The target is a phosphopantetheine-containing protein from Actinomycetes.

Target sequence: MTTEDVEKELLHYIREEFLWGDENNELTVTTPLLEWGIIDSLRTALLLTWARERYGVHVSPAEVNSRNFRNVRCIAALVTAEIDQHAGEEIVR

Starting minibinder sequence: SVRYDRLFRANGGDRRRLAASQIERLKSLLRAARDPDVRAFLRFLIDLAEKGAAQYSRLIAAGRTREAEDFFYKVFDWIINMTPDLLNQ

Co-folded model of the target and the binder:
């Protein structure tokens, strides 16, 4: 799974879950999610829970910061890095 | 998770009590924490817990009970399991 694949899936998730499927929005991989209020603490946790279920990733506390969650590109880079480090990790609900 | 289930039972199966307990635990940790990064993450978790509890209450009031319970679990299971990671620095 490439970073670009993860970016596409993240864009889809954010549009469906936080923007009500609005395909006419200006959301891109560089859209400033925090600055525009598209995500906050609650939506970040929901997104990370979805990513854990989808990719089997565990994002450490040190990685939950405004730099890593600034936009989709940053989030995808974080997720892809965690996939590479923790591939095959068991998902427990 | 096992940790969530234990804490849920310890709070009498009452989600609002579990949330209040976790918020107080997080605030206590914040008062003791010195590392700016740890403090910033604890503030994030407190805000998350408060918003999560508020959203849970809104869903319950709207009669969306199953959705409220699933939502609460997702948020609070994550919070509960992130706290041990802070202590393993």
């Amino acid at each position: 799974m490439t970073t670009e694949d993860v970016e596409k899936e993240l864009l889809h998730y954010i549009r469906e879950e936080f923007l009500w499927g609005d395909e006419n929005n200006e959301l891109t991989v560089t859209t400033p999610l925090l600055e525009w209020g598209i995500i906050d603490s609650l939506r970040t946790a929901l997104l990370l829970t979805w990513a854990r279920e989808r990719y089997g990733v565990h994002v450490s506390p040190a990685e939950v910061n405004s730099r890593n969650f600034r936009n989709v590109r940053c989030i995808a880079a974080l997720v892809t890095a965690e996939i590479d480090q923790h591939a095959g990790e068991e998902i427990v609900r | 998770s096992v940790r969530y289930d234990r804490l849920f039972r310890a709070n009498g199966g009452d989600r609002r009590r579990l949330a209040a307990s976790q918020i107080e635990r997080l605030k206590s940790l914040l008062r003791a924490a010195r590392d700016p990064d740890v403090r910033a993450f604890l503030r994030f978790l407190i805000d998350l817990a408060e918003k999560g509890a508020a959203q849970y209450s809104r869903l319950i009031a709207a009669g969306r009970t199953r959705e409220a319970e699933d939502f609460f679990y997702k948020v609070f299971d994550w919070i509960i399991n992130m706290t041990p990671d802070l202590l393993n620095q």

All structures and binding outcomes described here were predicted by computation, and none was measured in an experiment.

The first trial made the edit L48M in helix 3 of the binder. The variant was predicted to be a poorer binder than the starting design, which served as the reference until a better design replaced it. Binder L48 had rested against target S41, L42 and A45, whereas the methionine variant could not be placed reliably on the target. Both side chains are hydrophobic, so the longer reach and greater flexibility of methionine may have been the problem.

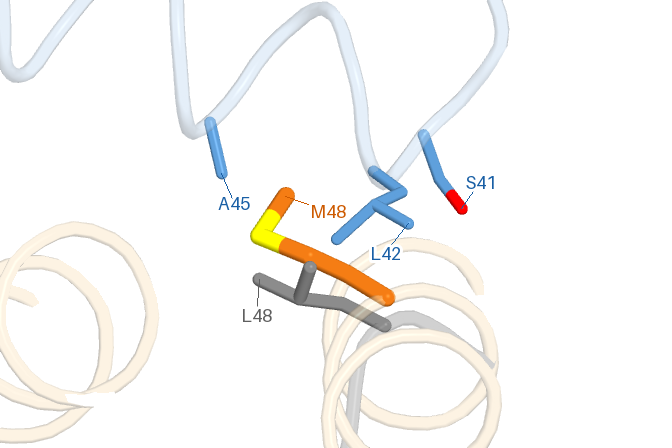
Binder edit L48M beside target S41, L42 and A45, with the old side chain in gray, the new one in orange and target residues in blue. Each close-up shows one of several predicted models, with close polar atoms joined by dashes; the text goes by what most predictions agree on, which may be fewer bonds.

The second trial tested K74N in helix 4, which in this model appeared to leave the design worse at binding. Binder K74 had leaned on target T49, and with asparagine the binding pose became uncertain. Lysine carries its charge on a long hydrocarbon stem that can pack against a neighbor. The short, polar asparagine probably could not supply that surface.

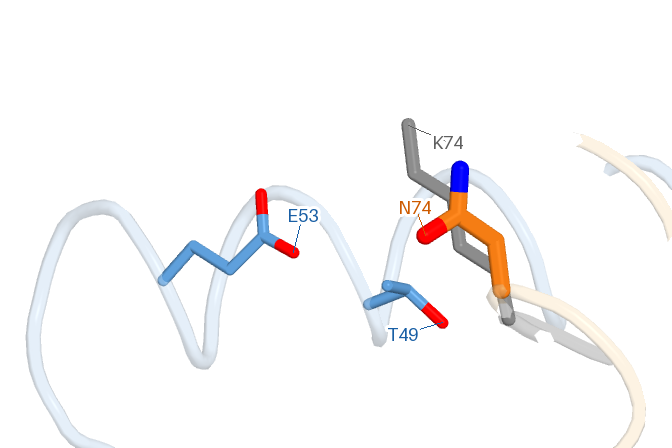
Binder edit K74N, shown with target T49 and E53.

The third trial paired M82Y with D85F in helix 4, and the call was that predicted binding went down. Binder M82 had touched target S60 and P61, and binder D85 had also met that proline. No dependable complex emerged with the two aromatic replacements. Rings often pack well on proline, but these may have crowded the site, and their separate effects were not resolved.

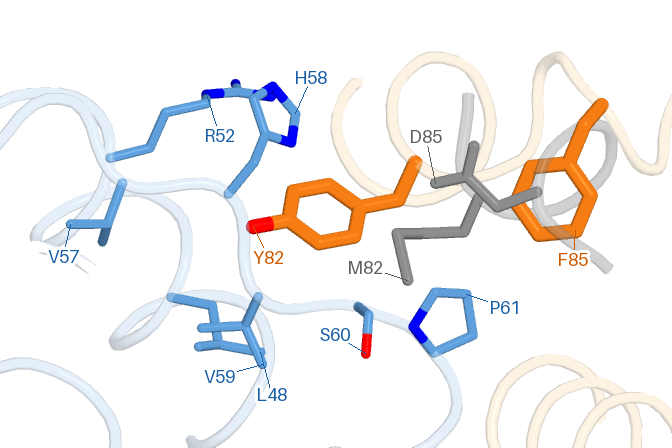
Binder edits M82Y and D85F, with target L48, R52 and the stretch from V57 to P61.

The fourth trial combined S1W and D47N. Relative to the reference, they made the modelled interaction weaker. Binder S1, at the tip of the chain, had no lasting target contact, while D47 in helix 3 had formed a hydrogen bond to target S41. The variant's placement was unreliable. Neutral asparagine may accept that hydrogen bond less well than charged aspartate, although the added tryptophan could also have contributed.

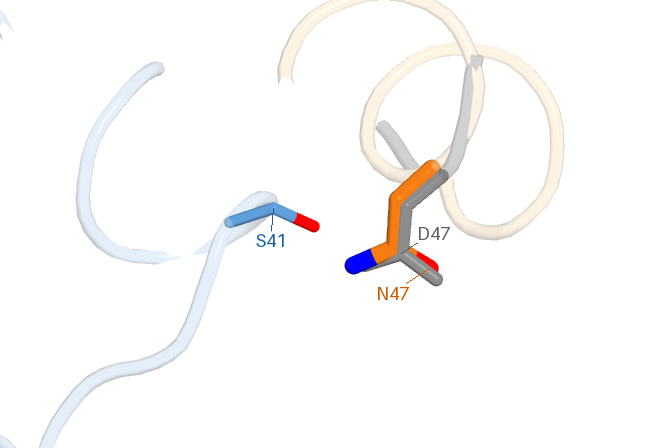
Binder edit D47N near target S41, with the variant laid onto the reference pose.

In the fifth trial, the variant carrying K51N and K74N behaved as a compromised binder in the prediction. Binder K51 in helix 3 had only grazed target D40 and S41, and binder K74 had lain against target T49. With both lysines replaced, no trustworthy contacts could be assigned. Since K74N had already been unfavorable alone, this trial said little about position 51.

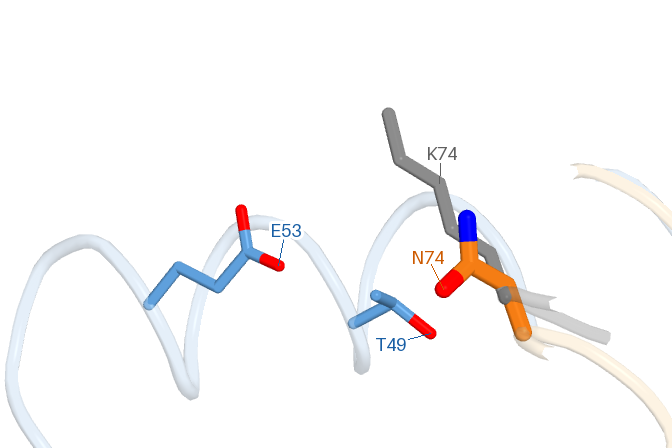
Binder edit K74N from the K51N and K74N pair, with target T49 and E53.

The sixth trial made D70E in helix 4, which appeared to leave modelled binding no better or worse. Neither acidic side chain held a steady contact with the target, consistent with a position that could tolerate an extra methylene group. Elsewhere, binder L86 lost its packing against target P61 at no evident net cost. The edit was not carried forward.

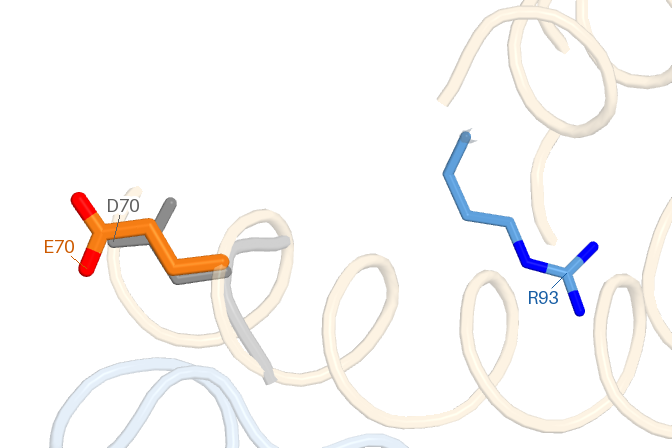
Binder edit D70E, shown with target R93.

For F71K and D85I, both in helix 4, the call in the seventh trial was that predicted binding fell. Binder F71 had nestled against target L42 and L46, and binder D85 against target P61. The variant had no well-defined pose. Putting a charged lysine beside two leucines plausibly spoiled a hydrophobic contact, but the isoleucine's part could not be separated out.

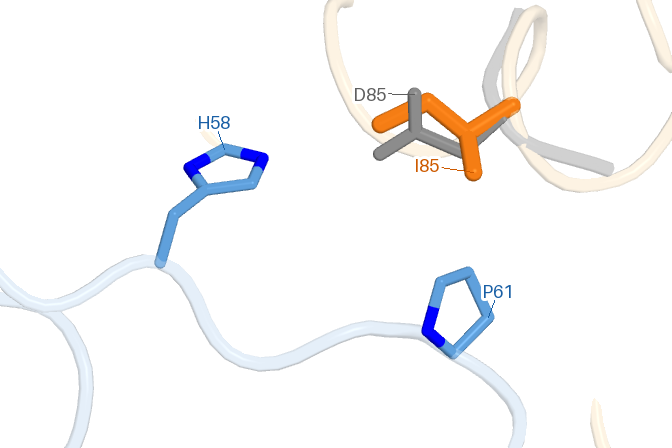
Binder edit D85I, shown with target H58 and P61.

The eighth trial introduced K51Y and G52L in helix 3. Compared with the reference, they weakened the computed interaction. Binder K51 had lightly brushed target D40 and S41, while binder G52 had made no consistent contact, and the edited design could not be positioned with confidence. The pair removed a positive charge near an acidic target residue and added bulk where glycine had no side chain. Either change might have disturbed the fit.

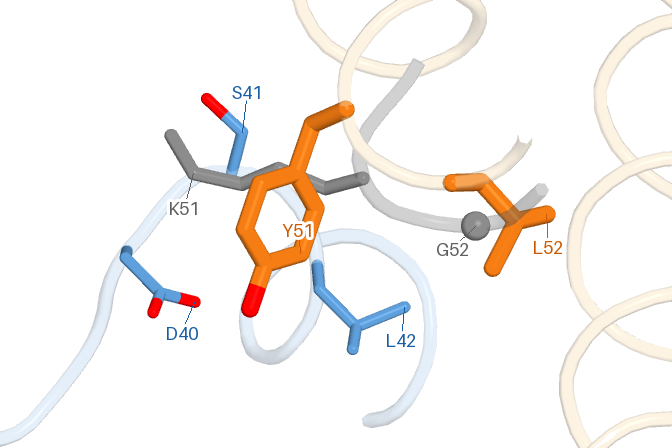
Binder edits K51Y and G52L, with target D40, S41 and L42.

The ninth trial's variant, F41W with K51R in helix 3, was predicted to be a poorer binder. Binder F41 had sat against target P61 and V64, and binder K51 had skimmed target D40 and S41. Neither replacement could be assigned reliable partners. Tryptophan kept the aromatic character and arginine kept the charge, so the result suggested that size or shape mattered at one or both sites. The starting design remained the reference.

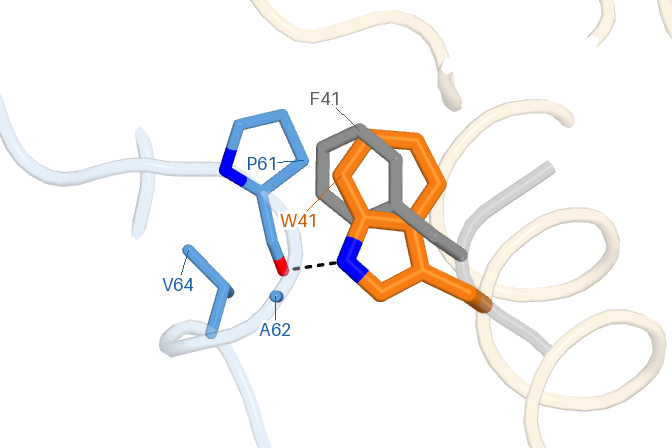
Binder edit F41W, shown with target P61, A62 and V64.

The tenth trial joined Q55E in helix 3 with D77N in helix 4. In this model, the pair appeared to leave the design better at binding. Neither position touched the target steadily before or after, so the contacts did not explain the gain. Together the edits moved a negative charge from one helix to the other, which might have improved the binder's internal electrostatics. Both were carried forward in the new reference.

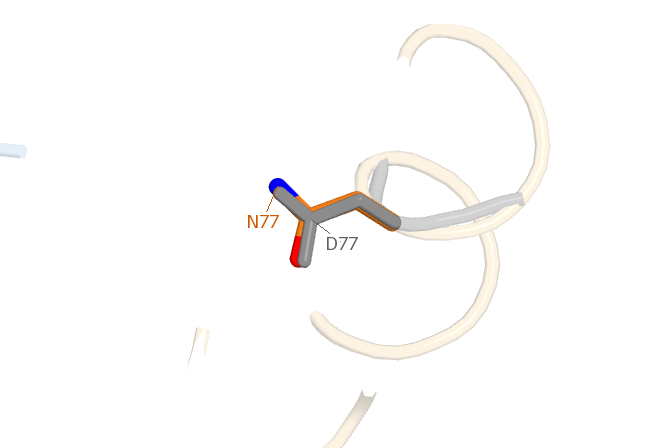
Binder edit D77N, with no target residue near enough to be drawn.

The eleventh trial tested D47S alone, and the call was that predicted binding dropped. Binder D47 had been hydrogen bonded to target S41, and the serine variant gave no convincing pose. Serine can form hydrogen bonds too, but it is shorter and uncharged. Taken with the earlier variant containing D47N, this suggested that the target's serine was best partnered by a carboxylate.

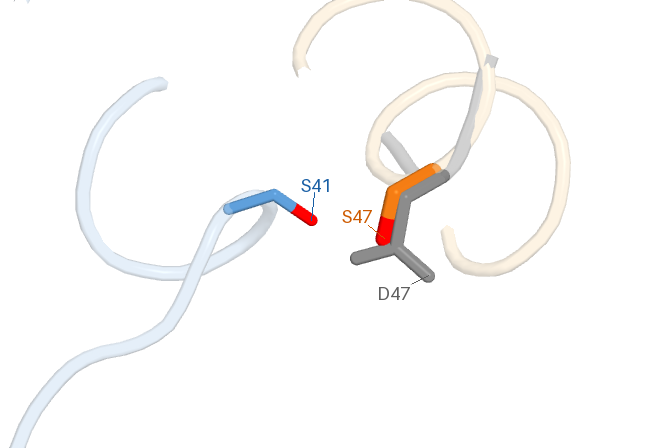
Binder edit D47S near target S41, with the variant superimposed on the reference pose.

The twelfth trial made F41S, which weakened the predicted interaction relative to the reference. The binder's phenylalanine had covered target P61 and V64, and without it the arrangement of the complex was uncertain. Proline and valine offer a nonpolar surface that a small hydroxyl side chain is poorly suited to bury. As a single edit, this gave more direct evidence that binder F41 mattered.

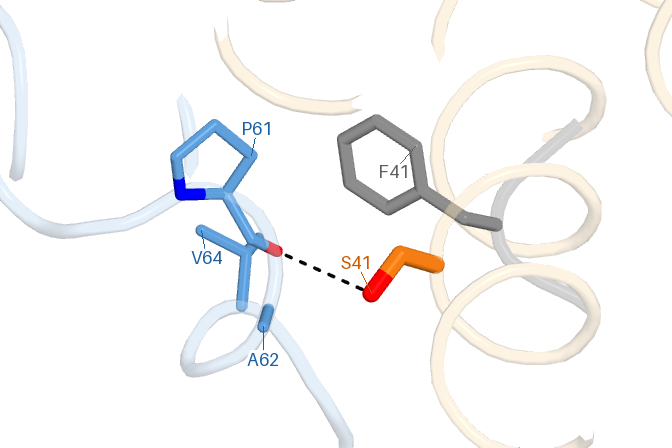
Binder edit F41S, shown with target P61, A62 and V64.

In the thirteenth trial, the variant with M82W and L86Q in helix 4 behaved as a severely compromised binder in the model. Binder M82 had contacted target S60 and P61, with binder L86 also against the proline. The variant could not be placed reliably. Tryptophan may have been too bulky for a site suited to flexible methionine, as tyrosine may have been earlier, while glutamine made a hydrophobic contact polar. Neither edit was tested alone.

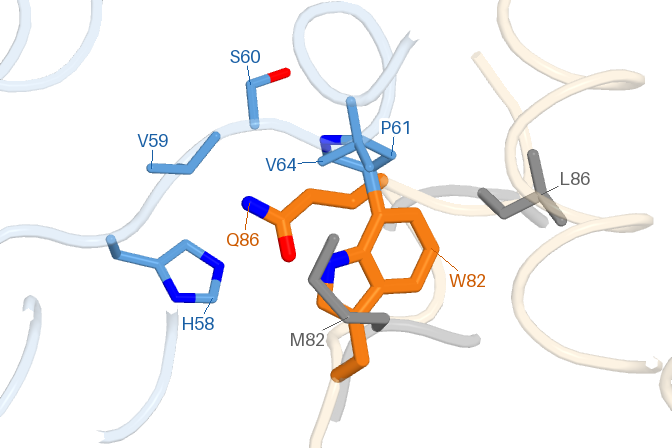
Binder edits M82W and L86Q, with target H58, V59, S60, P61 and V64.

The fourteenth trial combined F41L and D85N, which appeared to leave modelled binding far worse. In the reference, binder F41 lay on target P61 and V64, while binder D85 touched target P61 and formed a hydrogen bond to target H58. No credible pose was found for the variant. Leucine may have lacked the ring's broad surface, and asparagine may have been a poorer partner for histidine, but the large loss could not be assigned to either.

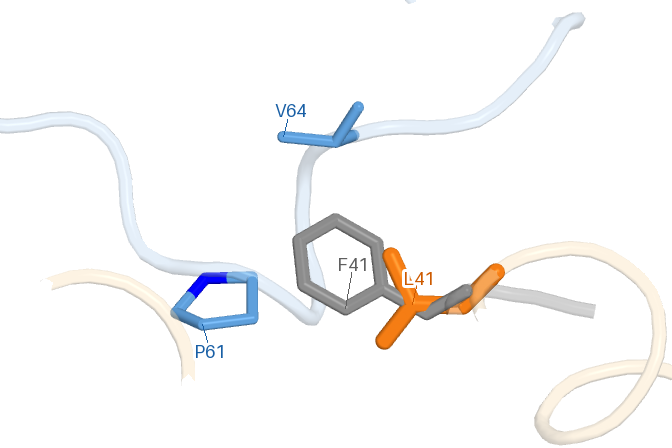
Binder edit F41L, shown with target P61 and V64.

The fifteenth trial paired E50Q in helix 3 with P84V in helix 4, and the call was that predicted binding rose sharply. Neither the old nor the new residues made a persistent target contact, so the contacts offered no explanation. Proline lacks the backbone hydrogen needed for regular helical bonding, and replacing it may have steadied the segment bearing binder M82, D85 and L86. Removing the charge at position 50 could also have helped. Both edits entered the reference.

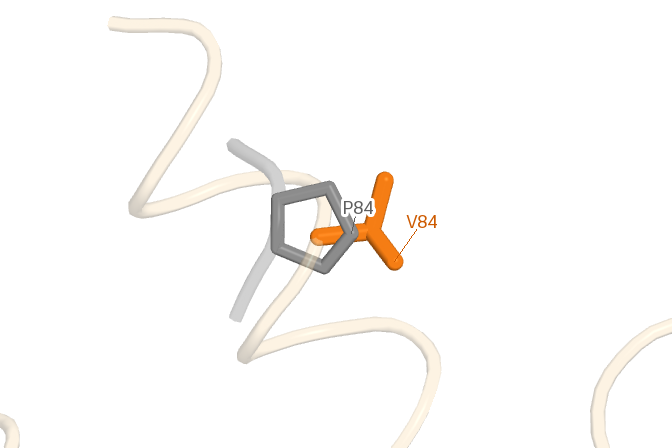
Binder edit P84V, with no target residue close enough to appear.

The sixteenth trial made L48A. Relative to the reference, it strengthened the predicted interaction, and it was kept. Binder L48 had packed against target S41, L42 and A45. Alanine retained only the contact with target S41 but added a backbone hydrogen bond to it. Binder D47 also gained packing against target S41, as did binder V75 against target L46. A smaller side chain may have let the helices settle closer to the target, which would also fit the poorer result with the longer methionine.

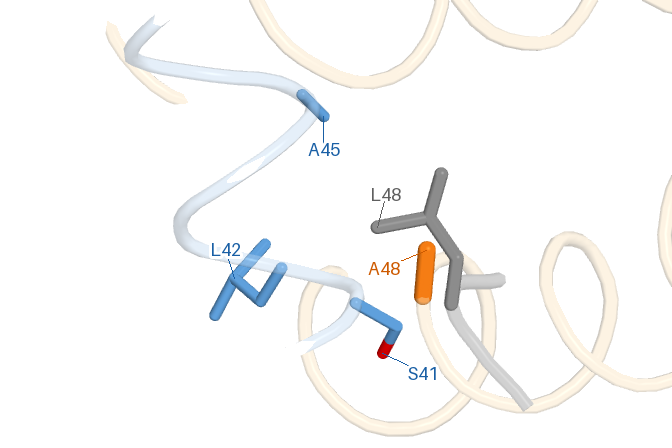
Binder edit L48A, shown with target S41, L42 and A45.

The best design overall carried L48A, E50Q, Q55E, D77N and P84V. It was predicted to bind far better than the starting design, and its interface was modelled with confidence.

Final sequence: SVRYDRLFRANGGDRRRLAASQIERLKSLLRAARDPDVRAFLRFLIDAAQKGAAEYSRLIAAGRTREAEDFFYKVFNWIINMTVDLLNQ

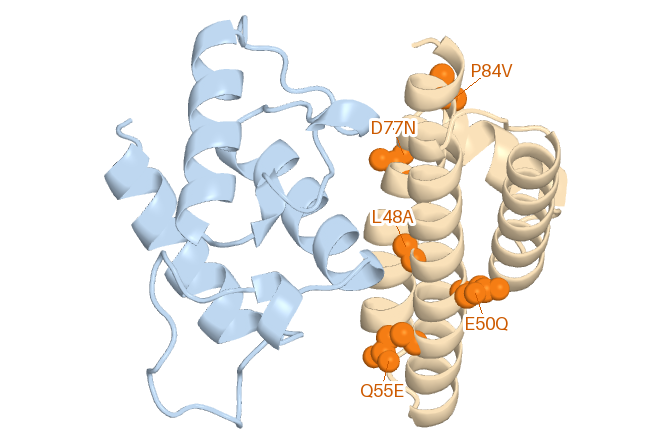
The whole final complex, with the target in pale blue, the binder in pale orange and side chains that differ from the start as orange spheres.

The predictions favored a binder that covered the target's nonpolar surface with helices 3 and 4 and offered polar partners to target D40 and S41. On helix 3, this meant phenylalanine at position 41 against target P61 and V64, aspartate at 47 hydrogen bonded to target S41, and a small alanine at 48. Binder K51 formed a salt bridge with target D40 and lay against target L42 in the final model. Binder F44, which was never edited, covered target S41, T44 and V64.

On helix 4, the favored design set hydrophobic F71 and V75 against target L42 and L46, and aromatic W78 against target A45 and L48, although positions 75 and 78 were not varied. The long binder K74 met target T49 through both packing and a backbone hydrogen bond. Flexible M82, acidic D85 and hydrophobic L86 of the binder gathered around target P61.

The predictions disfavored short polar replacements at binder positions 41, 47 and 74, and methionine at 48. Paired edits also cautioned, less conclusively, against resizing the hydrophobic residue at 41, placing a charge at 71 or a ring at 82, and replacing K51 or D85. What they favored was keeping those contact residues, trimming position 48, and making changes away from the interface, which here included adjusting charges and removing a proline from a helix.